# Nanobody mutations against a Roadblock/LAMTOR2 domain protein

The target is a Roadblock/LAMTOR2 domain-containing protein from Calditerrivibrio nitroreducens, possibly represented here by just one domain.

Target sequence: MFNKTLENILNSVKGIRMVAIFDKDGFVVYNVGDENIADEISAEFSSLLKYLKKISVNLDINSINSFIFEGENRKMLFKKITDEYYVVVSMDVEAIIGKLRYVLDLMNEQIIKELL

The site centers on the target's N-terminal helix and the loop after it, extending to a second loop and a helix near the C-terminus. The binder is a nanobody (VHH) that engages it with all three CDR loops.

Starting nanobody: QVQLQESGGGLVQAGGSLRLSCAASGGTSSIYRMAWFRQAPGKAREFAAGIYVLPGDTDYEDSVKGRFTISRDNAKNTMYLQMNSLKPEDTAVYYCAAPRLGTGSRKWTVETFGYWGKGTQVTVSS

Backbone model:
């Protein structure tokens, strides 16, 4: 595995550095890629979700399905796949997030199947 | 099982052009990127050009940029390498390749690719 779908994602979009699955408590379930920042994300992920929840209620967003950090050195996409799991992708600055969103939508059901 | 078959190699004079083809069959639904590698006499097999299947993005080794164009026909499951302005230094066996799962790497290296064609010879004479 062990997650064939995560490797397929890594192979399908130019500029991906890491593809990982985290649970809502911040534990990494799987990761693949040439960059490994999973531990750095794990340390803060649960707290990040809590703060995002507070802000989203105040802004009448409620459930956050995905969010993106677009920074000077990388882009990151976080997407909720179930109530328990998120897919997290780290990318080169020049990577095109729209292509990644398209691929993630195509593979959403396969990602879920491989977690069961 | 993925099978890859190259064609279109041959002898050409410097400044000429060739178009290589790679037909893919057997289990191709899990192939999301493909590449051409080349191996010159006495040298290691090296990346030349790569393509991402769904989004169509490409990458090229510096020495071929602007002269080689990789493309794909999704209906035919066939990848192409259009080689223009050929130089004697382009003389090599050209291999079609696809990644093997389990490496966890996005790189264009022999180590990350696990499915290979038999190769097609390109010879560029001066």
């Amino acid at each position: 595995m062990f997650n064939k779908t995560l490797e397929n994602i890594l192979n399908s979009v130019k500029g991906i550095r890491m593809v990982a699955i985290f649970d809502k408590d911040g534990f990494v379930v799987y990761n693949v890629g040439d960059e490994n920042i999973a531990d750095e994300i794990s340390a803060e992920f649960s707290s990040l979700l809590k703060y995002l929840k507070k802000i989203s209620v105040n802004l009448d967003i409620n459930s956050i399905n995905s969010f993106i950090f677009e920074g000077e050195n990388r882009k990151m996409l976080f997407k909720k796949i179930t109530d328990e799991y998120y897919v997290v992708v780290s990318m080169d600055v020049e990577a095109i997030i729209g292509k990644l969103r398209y691929v993630l939508d195509l593979m959403n059901e396969q990602i879920i199947k491989e977690l069961l | 099982q993925v099978q890859l078959q190259e064609s279109g190699g041959g002898l050409v004079q410097a400044g000429g052009s060739l178009r290589l083809s790679c037909a893919a069959s057997g289990g191709t639904s899990s192939i999301y990127r493909m590449a051409w590698f080349r191996q010159a006499p006495g040298k290691a097999r090296e990346f030349a050009a790569g393509i991402y299947v769904l989004p169509g993005d490409t990458d090229y080794e510096d020495s071929v940029k602007g002269r080689f164009t990789i493309s794909r026909d999704n209906a035919k499951n066939t990848m192409y390498l259009q080689m223009n302005s050929l130089k004697p230094e382009d003389t090599a066996v050209y291999y079609c390749a696809a990644p093997r799962l389990g490496t966890g790497s996005r790189k264009w290296t022999v180590e990350t690719f696990g499915y290979w064609g038999k190769g097609t010879q390109v010879t560029v004479s001066s």

Residues are numbered sequentially along each chain, not by an antibody scheme. All structures and outcomes are computed predictions, untested by experiment. Each variant is built on and compared with the template, the best design so far.

## Ser105Thr

Ser105Thr in CDR3 is predicted to be harmful, and the starting design remains the template. Serine hydrogen-bonds to target Asp34. Threonine keeps the hydroxyl but adds a methyl branch that may crowd the loop, though the variant has no reliable pose to confirm this.

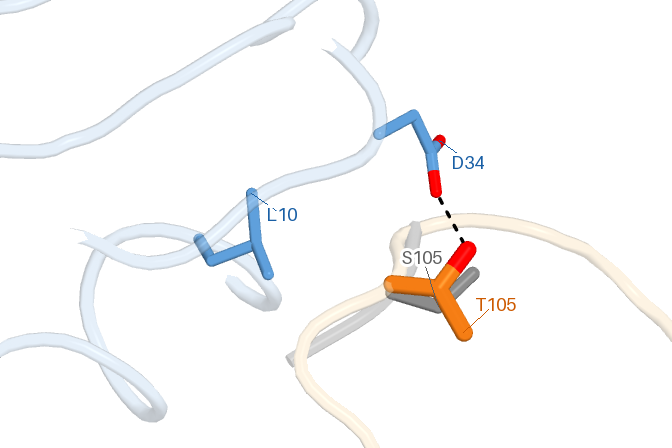
Ser105Thr near target Leu10 and Asp34, with the old side chain gray, the new one orange and target residues blue. The close-ups each come from a single predicted structure, whose polar contacts are dashed; a bond that most other predictions lack is treated as absent in the text.

## Asp59Pro

With Asp59Pro in CDR2, predicted affinity decreases sharply. Aspartate forms a salt bridge with target Lys14. The variant's placement is uncertain, but proline removes the charge and may distort the backbone beside binder Thr58, which also bonds to Lys14.

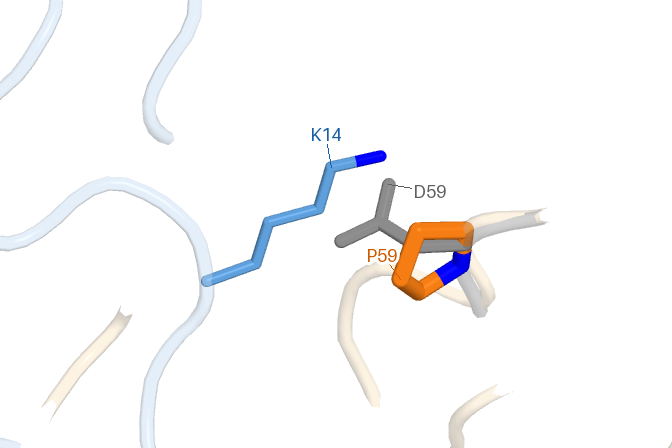
Asp59Pro laid onto the template's pose, beside target Lys14.

## Asp57Leu

Asp57Leu in CDR2 comes out far behind in the prediction. Aspartate rests against target Lys14 and pairs with target Lys99. No dependable pose emerges for leucine, whose hydrocarbon side chain probably suits this positively charged spot poorly.

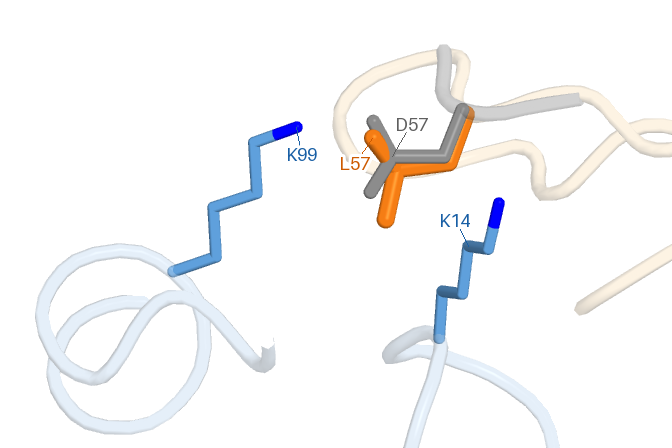
Asp57Leu overlaid on the template's pose, with target Lys14 and Lys99.

## Gly104Asp

The CDR3 variant Gly104Asp is expected to be a much weaker binder. The glycine backbone hydrogen-bonds to target Glu7 and to the backbone of target Gly33. The new geometry is unresolved, but such a close approach may leave little room for a side chain, especially an acid near target Glu7 and Asp34.

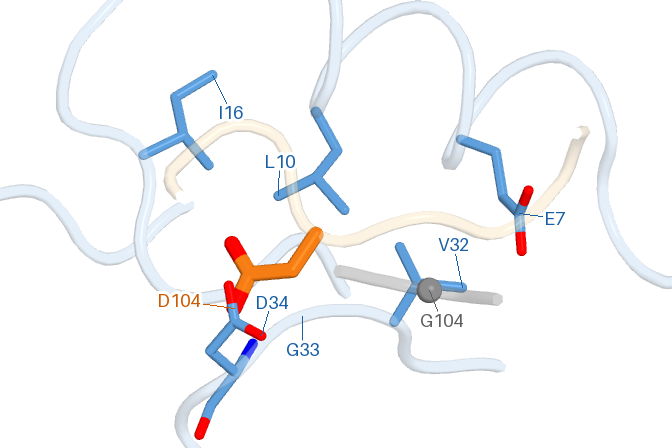
Gly104Asp laid onto the template's pose, among target Glu7, Leu10, Ile16, Val32, Gly33 and Asp34.

## Tyr52Ala

Tyr52Ala in CDR2 is predicted to be very harmful. Tyrosine lies across target Asn11, Ser12, Val13 and Lys14, where the helix turns into a loop. The variant cannot be placed with confidence, and alanine is presumably too small to cover that surface.

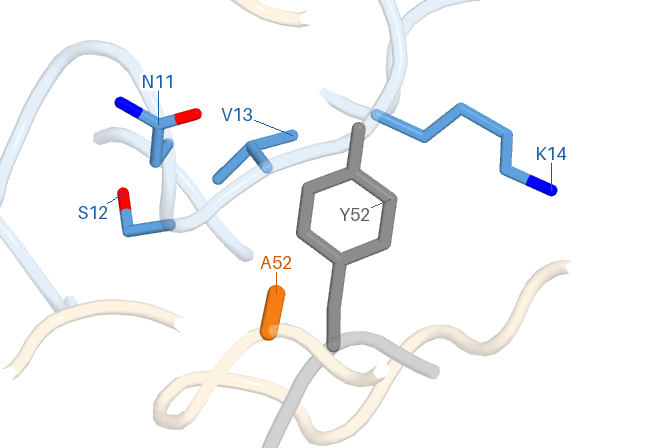
Tyr52Ala with target Asn11, Ser12, Val13 and Lys14.

## Leu101Asp

Predicted affinity decreases steeply with Leu101Asp in CDR3. Leucine leans on target Lys4 and Glu7, whose side chains offer hydrocarbon surface as well as charge. Aspartate yields no trustworthy pose; it may lose that packing and repel Glu7.

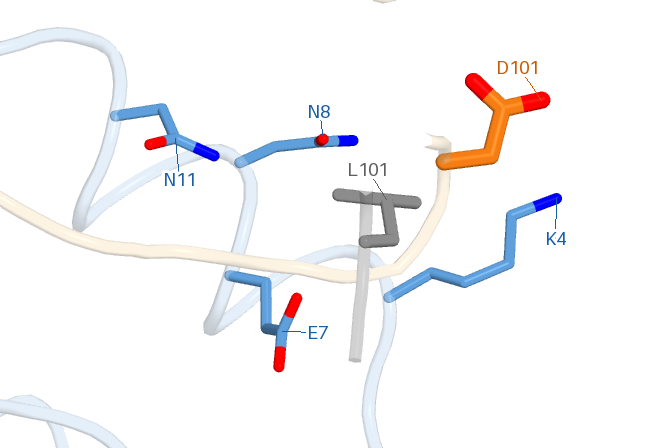
Leu101Asp overlaid on the template's pose, with target Lys4, Glu7, Asn8 and Asn11.

## Tyr52Ile

Tyr52Ile in CDR2 falls far behind the template in the prediction. Whether any of tyrosine's contacts with target Asn11 through Lys14 survive is unclear, as the pose is unreliable. Together with the alanine result, this suggests that hydrophobicity alone cannot replace the broad ring.

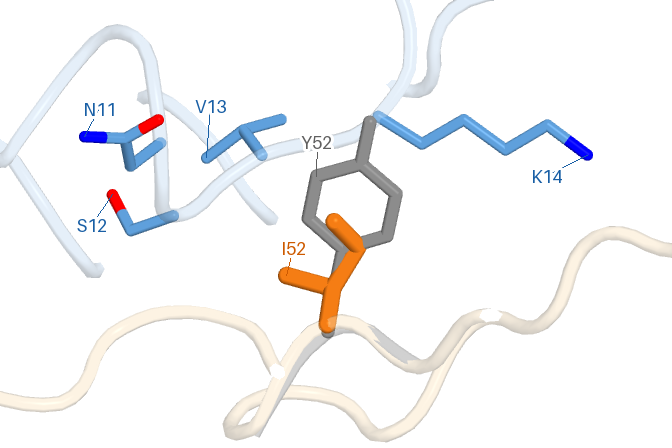
Tyr52Ile laid onto the template's pose, beside target Asn11 through Lys14.

## Asp57Ser

Asp57Ser in CDR2 gives what is expected to be a far weaker binder. No convincing arrangement is found, and neutral serine cannot reproduce the salt bridge to target Lys99. Since polar and hydrophobic replacements both fare badly, the negative charge probably matters.

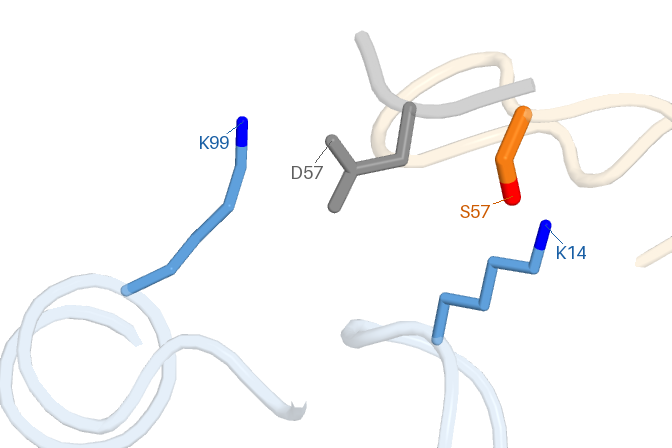
Asp57Ser with target Lys14 and Lys99.

## Ser105Glu

Ser105Glu in CDR3 is predicted to be strongly harmful, so the template is still the starting design. A hydroxyl bonded to target Asp34 gives way to a longer acid that could repel it. The pose is uncertain, but both substitutions here fit a preference for a small, unbranched hydrogen-bond donor.

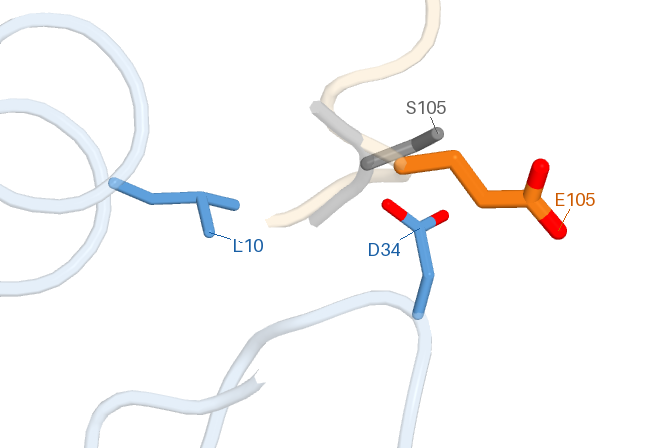
Ser105Glu overlaid on the template's pose, near target Leu10 and Asp34.

## Ser30Asp

With Ser30Asp in CDR1, predicted affinity increases, and this variant becomes the template. Serine only grazes target Asn8. Aspartate hydrogen-bonds to it and settles against target Lys4 in a salt bridge. The gain plausibly comes from giving that lysine an oppositely charged partner.

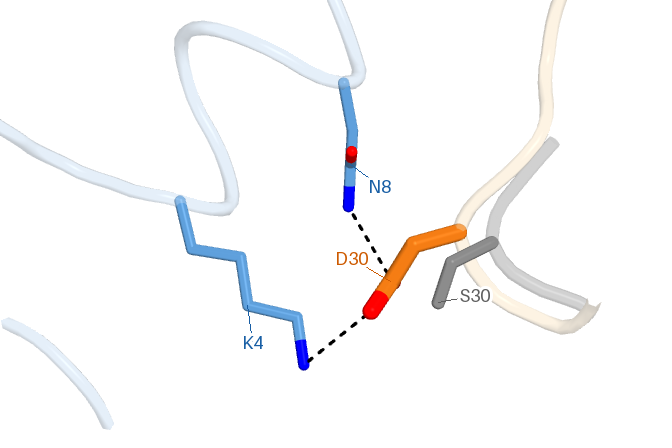
Ser30Asp with target Lys4 and Asn8.

## Arg106Ser

Arg106Ser in CDR3 comes out far ahead in the prediction and joins Asp30 in the template. Arginine contacts target Leu10 and Ile16, bonds to the backbone of target Gly15 and Ile16, and forms a salt bridge with target Asp92. However, it also sits near the positive charge of target Arg17.

Serine keeps the Leu10 contact, the Ile16 hydrogen bond and a backbone bond to target Asp34, while adding a side-chain bond to Asp34. That bond and relief from repulsion may together outweigh the lost salt bridge.

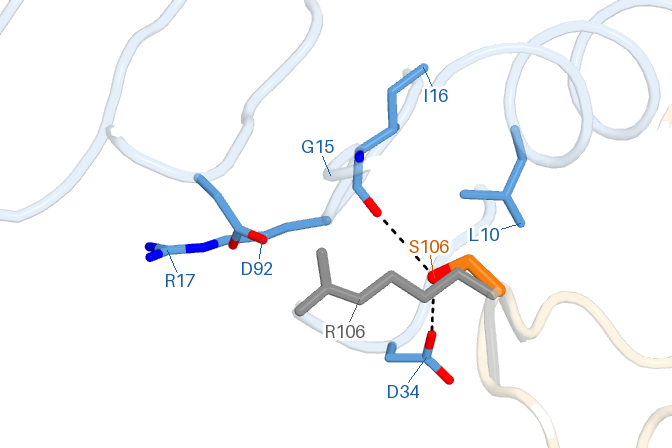
Arg106Ser among target Leu10, Gly15, Ile16, Arg17, Asp34 and Asp92.

## Arg33His

Arg33His in CDR1 greatly decreases predicted affinity and is not kept. Arginine both touches and hydrogen-bonds to target Asn11, whereas histidine only touches it. Elsewhere, binder Asp30 loses its bond to target Asn8, and binder Tyr52 and Asp57 lose packing against target Ser12 and Lys99, respectively. Arginine's longer reach may help seat the surrounding interface.

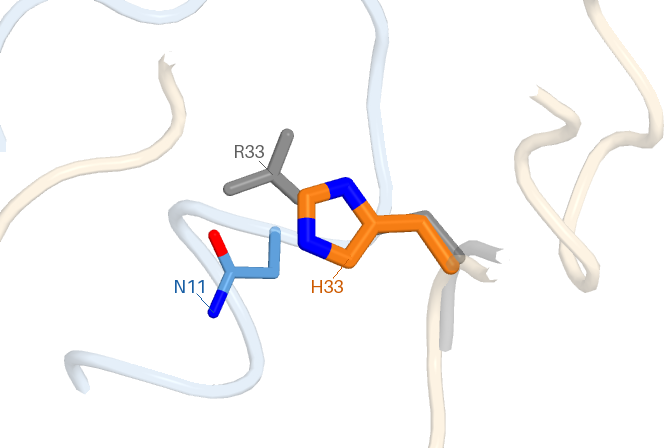
Arg33His beside target Asn11.

## Pro55Phe

Pro55Phe in CDR2 is predicted to be very helpful and is carried forward with Asp30 and Ser106. Proline touches target Ser12 and Lys99, while phenylalanine lies against Lys99, Tyr102 and Val103 on the target's C-terminal helix. The larger ring probably buries more hydrophobic surface. Binder Asp57 stops packing against Lys99 but retains their salt bridge.

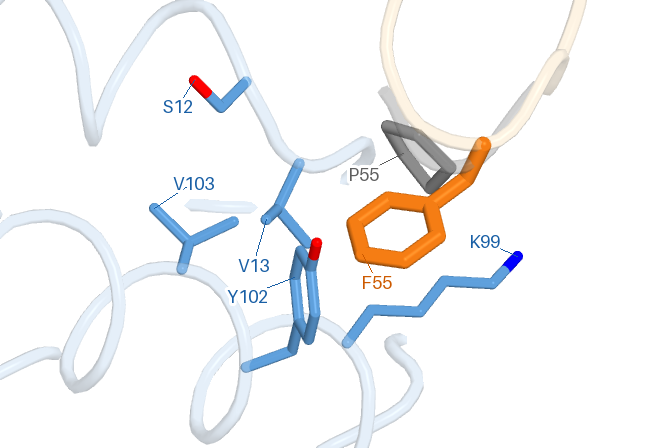
Pro55Phe with target Ser12, Val13, Lys99, Tyr102 and Val103.

## Leu101Tyr

Leu101Tyr in CDR3 comes out about level in the prediction, so the template keeps leucine. Tyrosine preserves the contacts with target Lys4 and Glu7 and adds packing and a hydrogen bond at target Asn8. Binder Asp30 loses its own bond to Asn8, suggesting an exchange of partners with no net benefit.

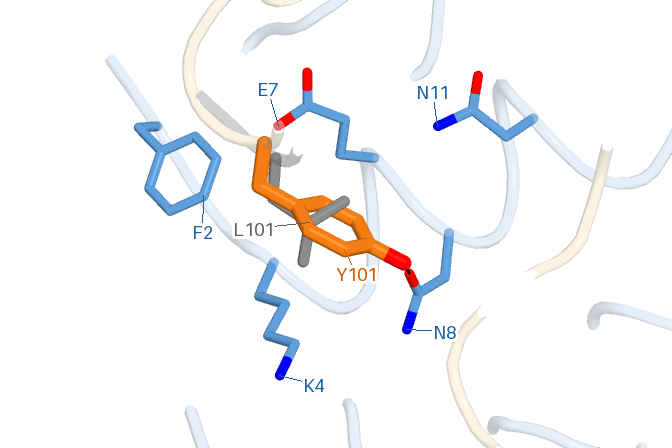
Leu101Tyr among target Phe2, Lys4, Glu7, Asn8 and Asn11.

## Asp30Glu

Asp30Glu in CDR1 is predicted to be harmless but no improvement, and aspartate stays. Glutamate maintains the salt bridge with target Lys4, while giving up close packing and the hydrogen bond to target Asn8. The charge pair therefore seems to be this position's main contribution.

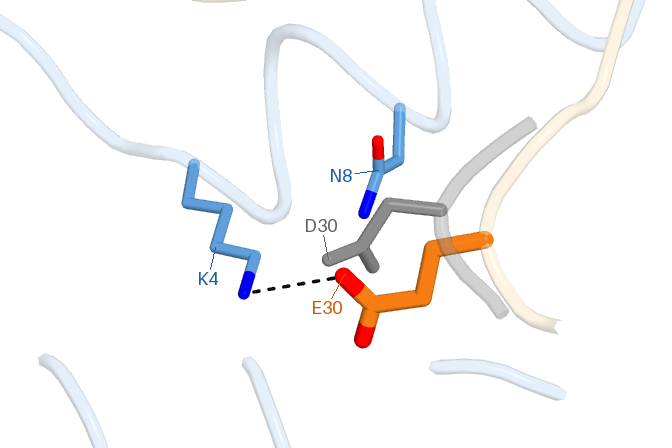
Asp30Glu with target Lys4 and Asn8.

## Ser106Asn

Predicted affinity is essentially unchanged by Ser106Asn in CDR3, and serine is retained. Asparagine still touches target Leu10, but trades the bonds to target Asp34 for bonds to the backbone of target Leu10 and Ile16. The two neutral residues fare alike, which suggests that the earlier gain owes more to removing arginine's charge or bulk than to any particular bond.

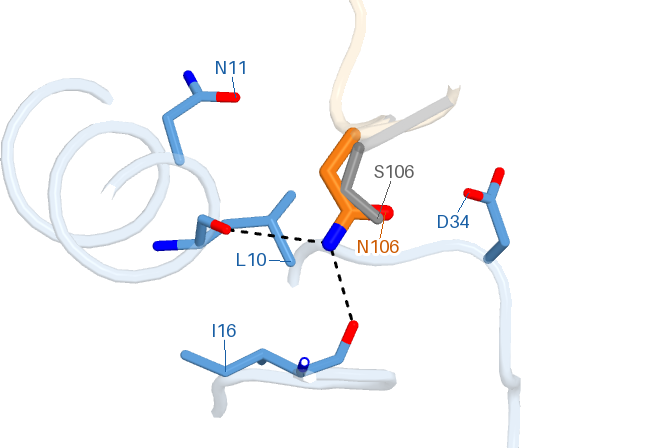
Ser106Asn with target Leu10, Asn11, Ile16 and Asp34.

## The resulting design

The best design carries Ser30Asp, Arg106Ser and Pro55Phe. It is expected to be a much stronger binder than the starting nanobody, and its interface is modelled with confidence.

Final nanobody: QVQLQESGGGLVQAGGSLRLSCAASGGTSDIYRMAWFRQAPGKAREFAAGIYVLFGDTDYEDSVKGRFTISRDNAKNTMYLQMNSLKPEDTAVYYCAAPRLGTGSSKWTVETFGYWGKGTQVTVSS

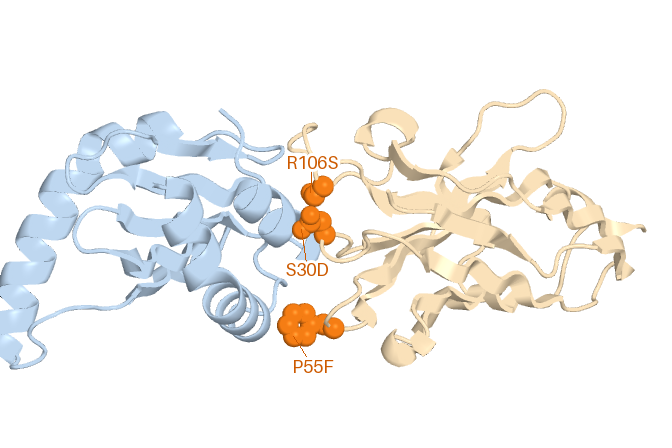
The whole final complex, with the target pale blue, the binder pale orange and side chains that differ from the start as orange spheres.

## What this target wants from a binder

The predictions favor acids facing the target's lysines: aspartate or glutamate at binder position 30 for Lys4, and aspartate at 57 between Lys14 and Lys99. They also favor aromatic rings in CDR2, with Tyr52 covering target Asn11 through Lys14 and Phe55 reaching target Tyr102 and Val103. Along the N-terminal helix, they prefer binder Arg33 for its bond to target Asn11 and accept either leucine or tyrosine at binder position 101.

Near target Asp34, the preferred CDR3 residues are compact and neutral: glycine at 104, serine at 105, and serine or asparagine at 106.

The predictions argue against acids at binder positions 101, 104 and 105, threonine at 105, and arginine at 106 beside target Arg17. Proline at 59 is also disfavored, perhaps for its backbone constraint, since the salt bridge from binder Asp59 is absent from the final interface.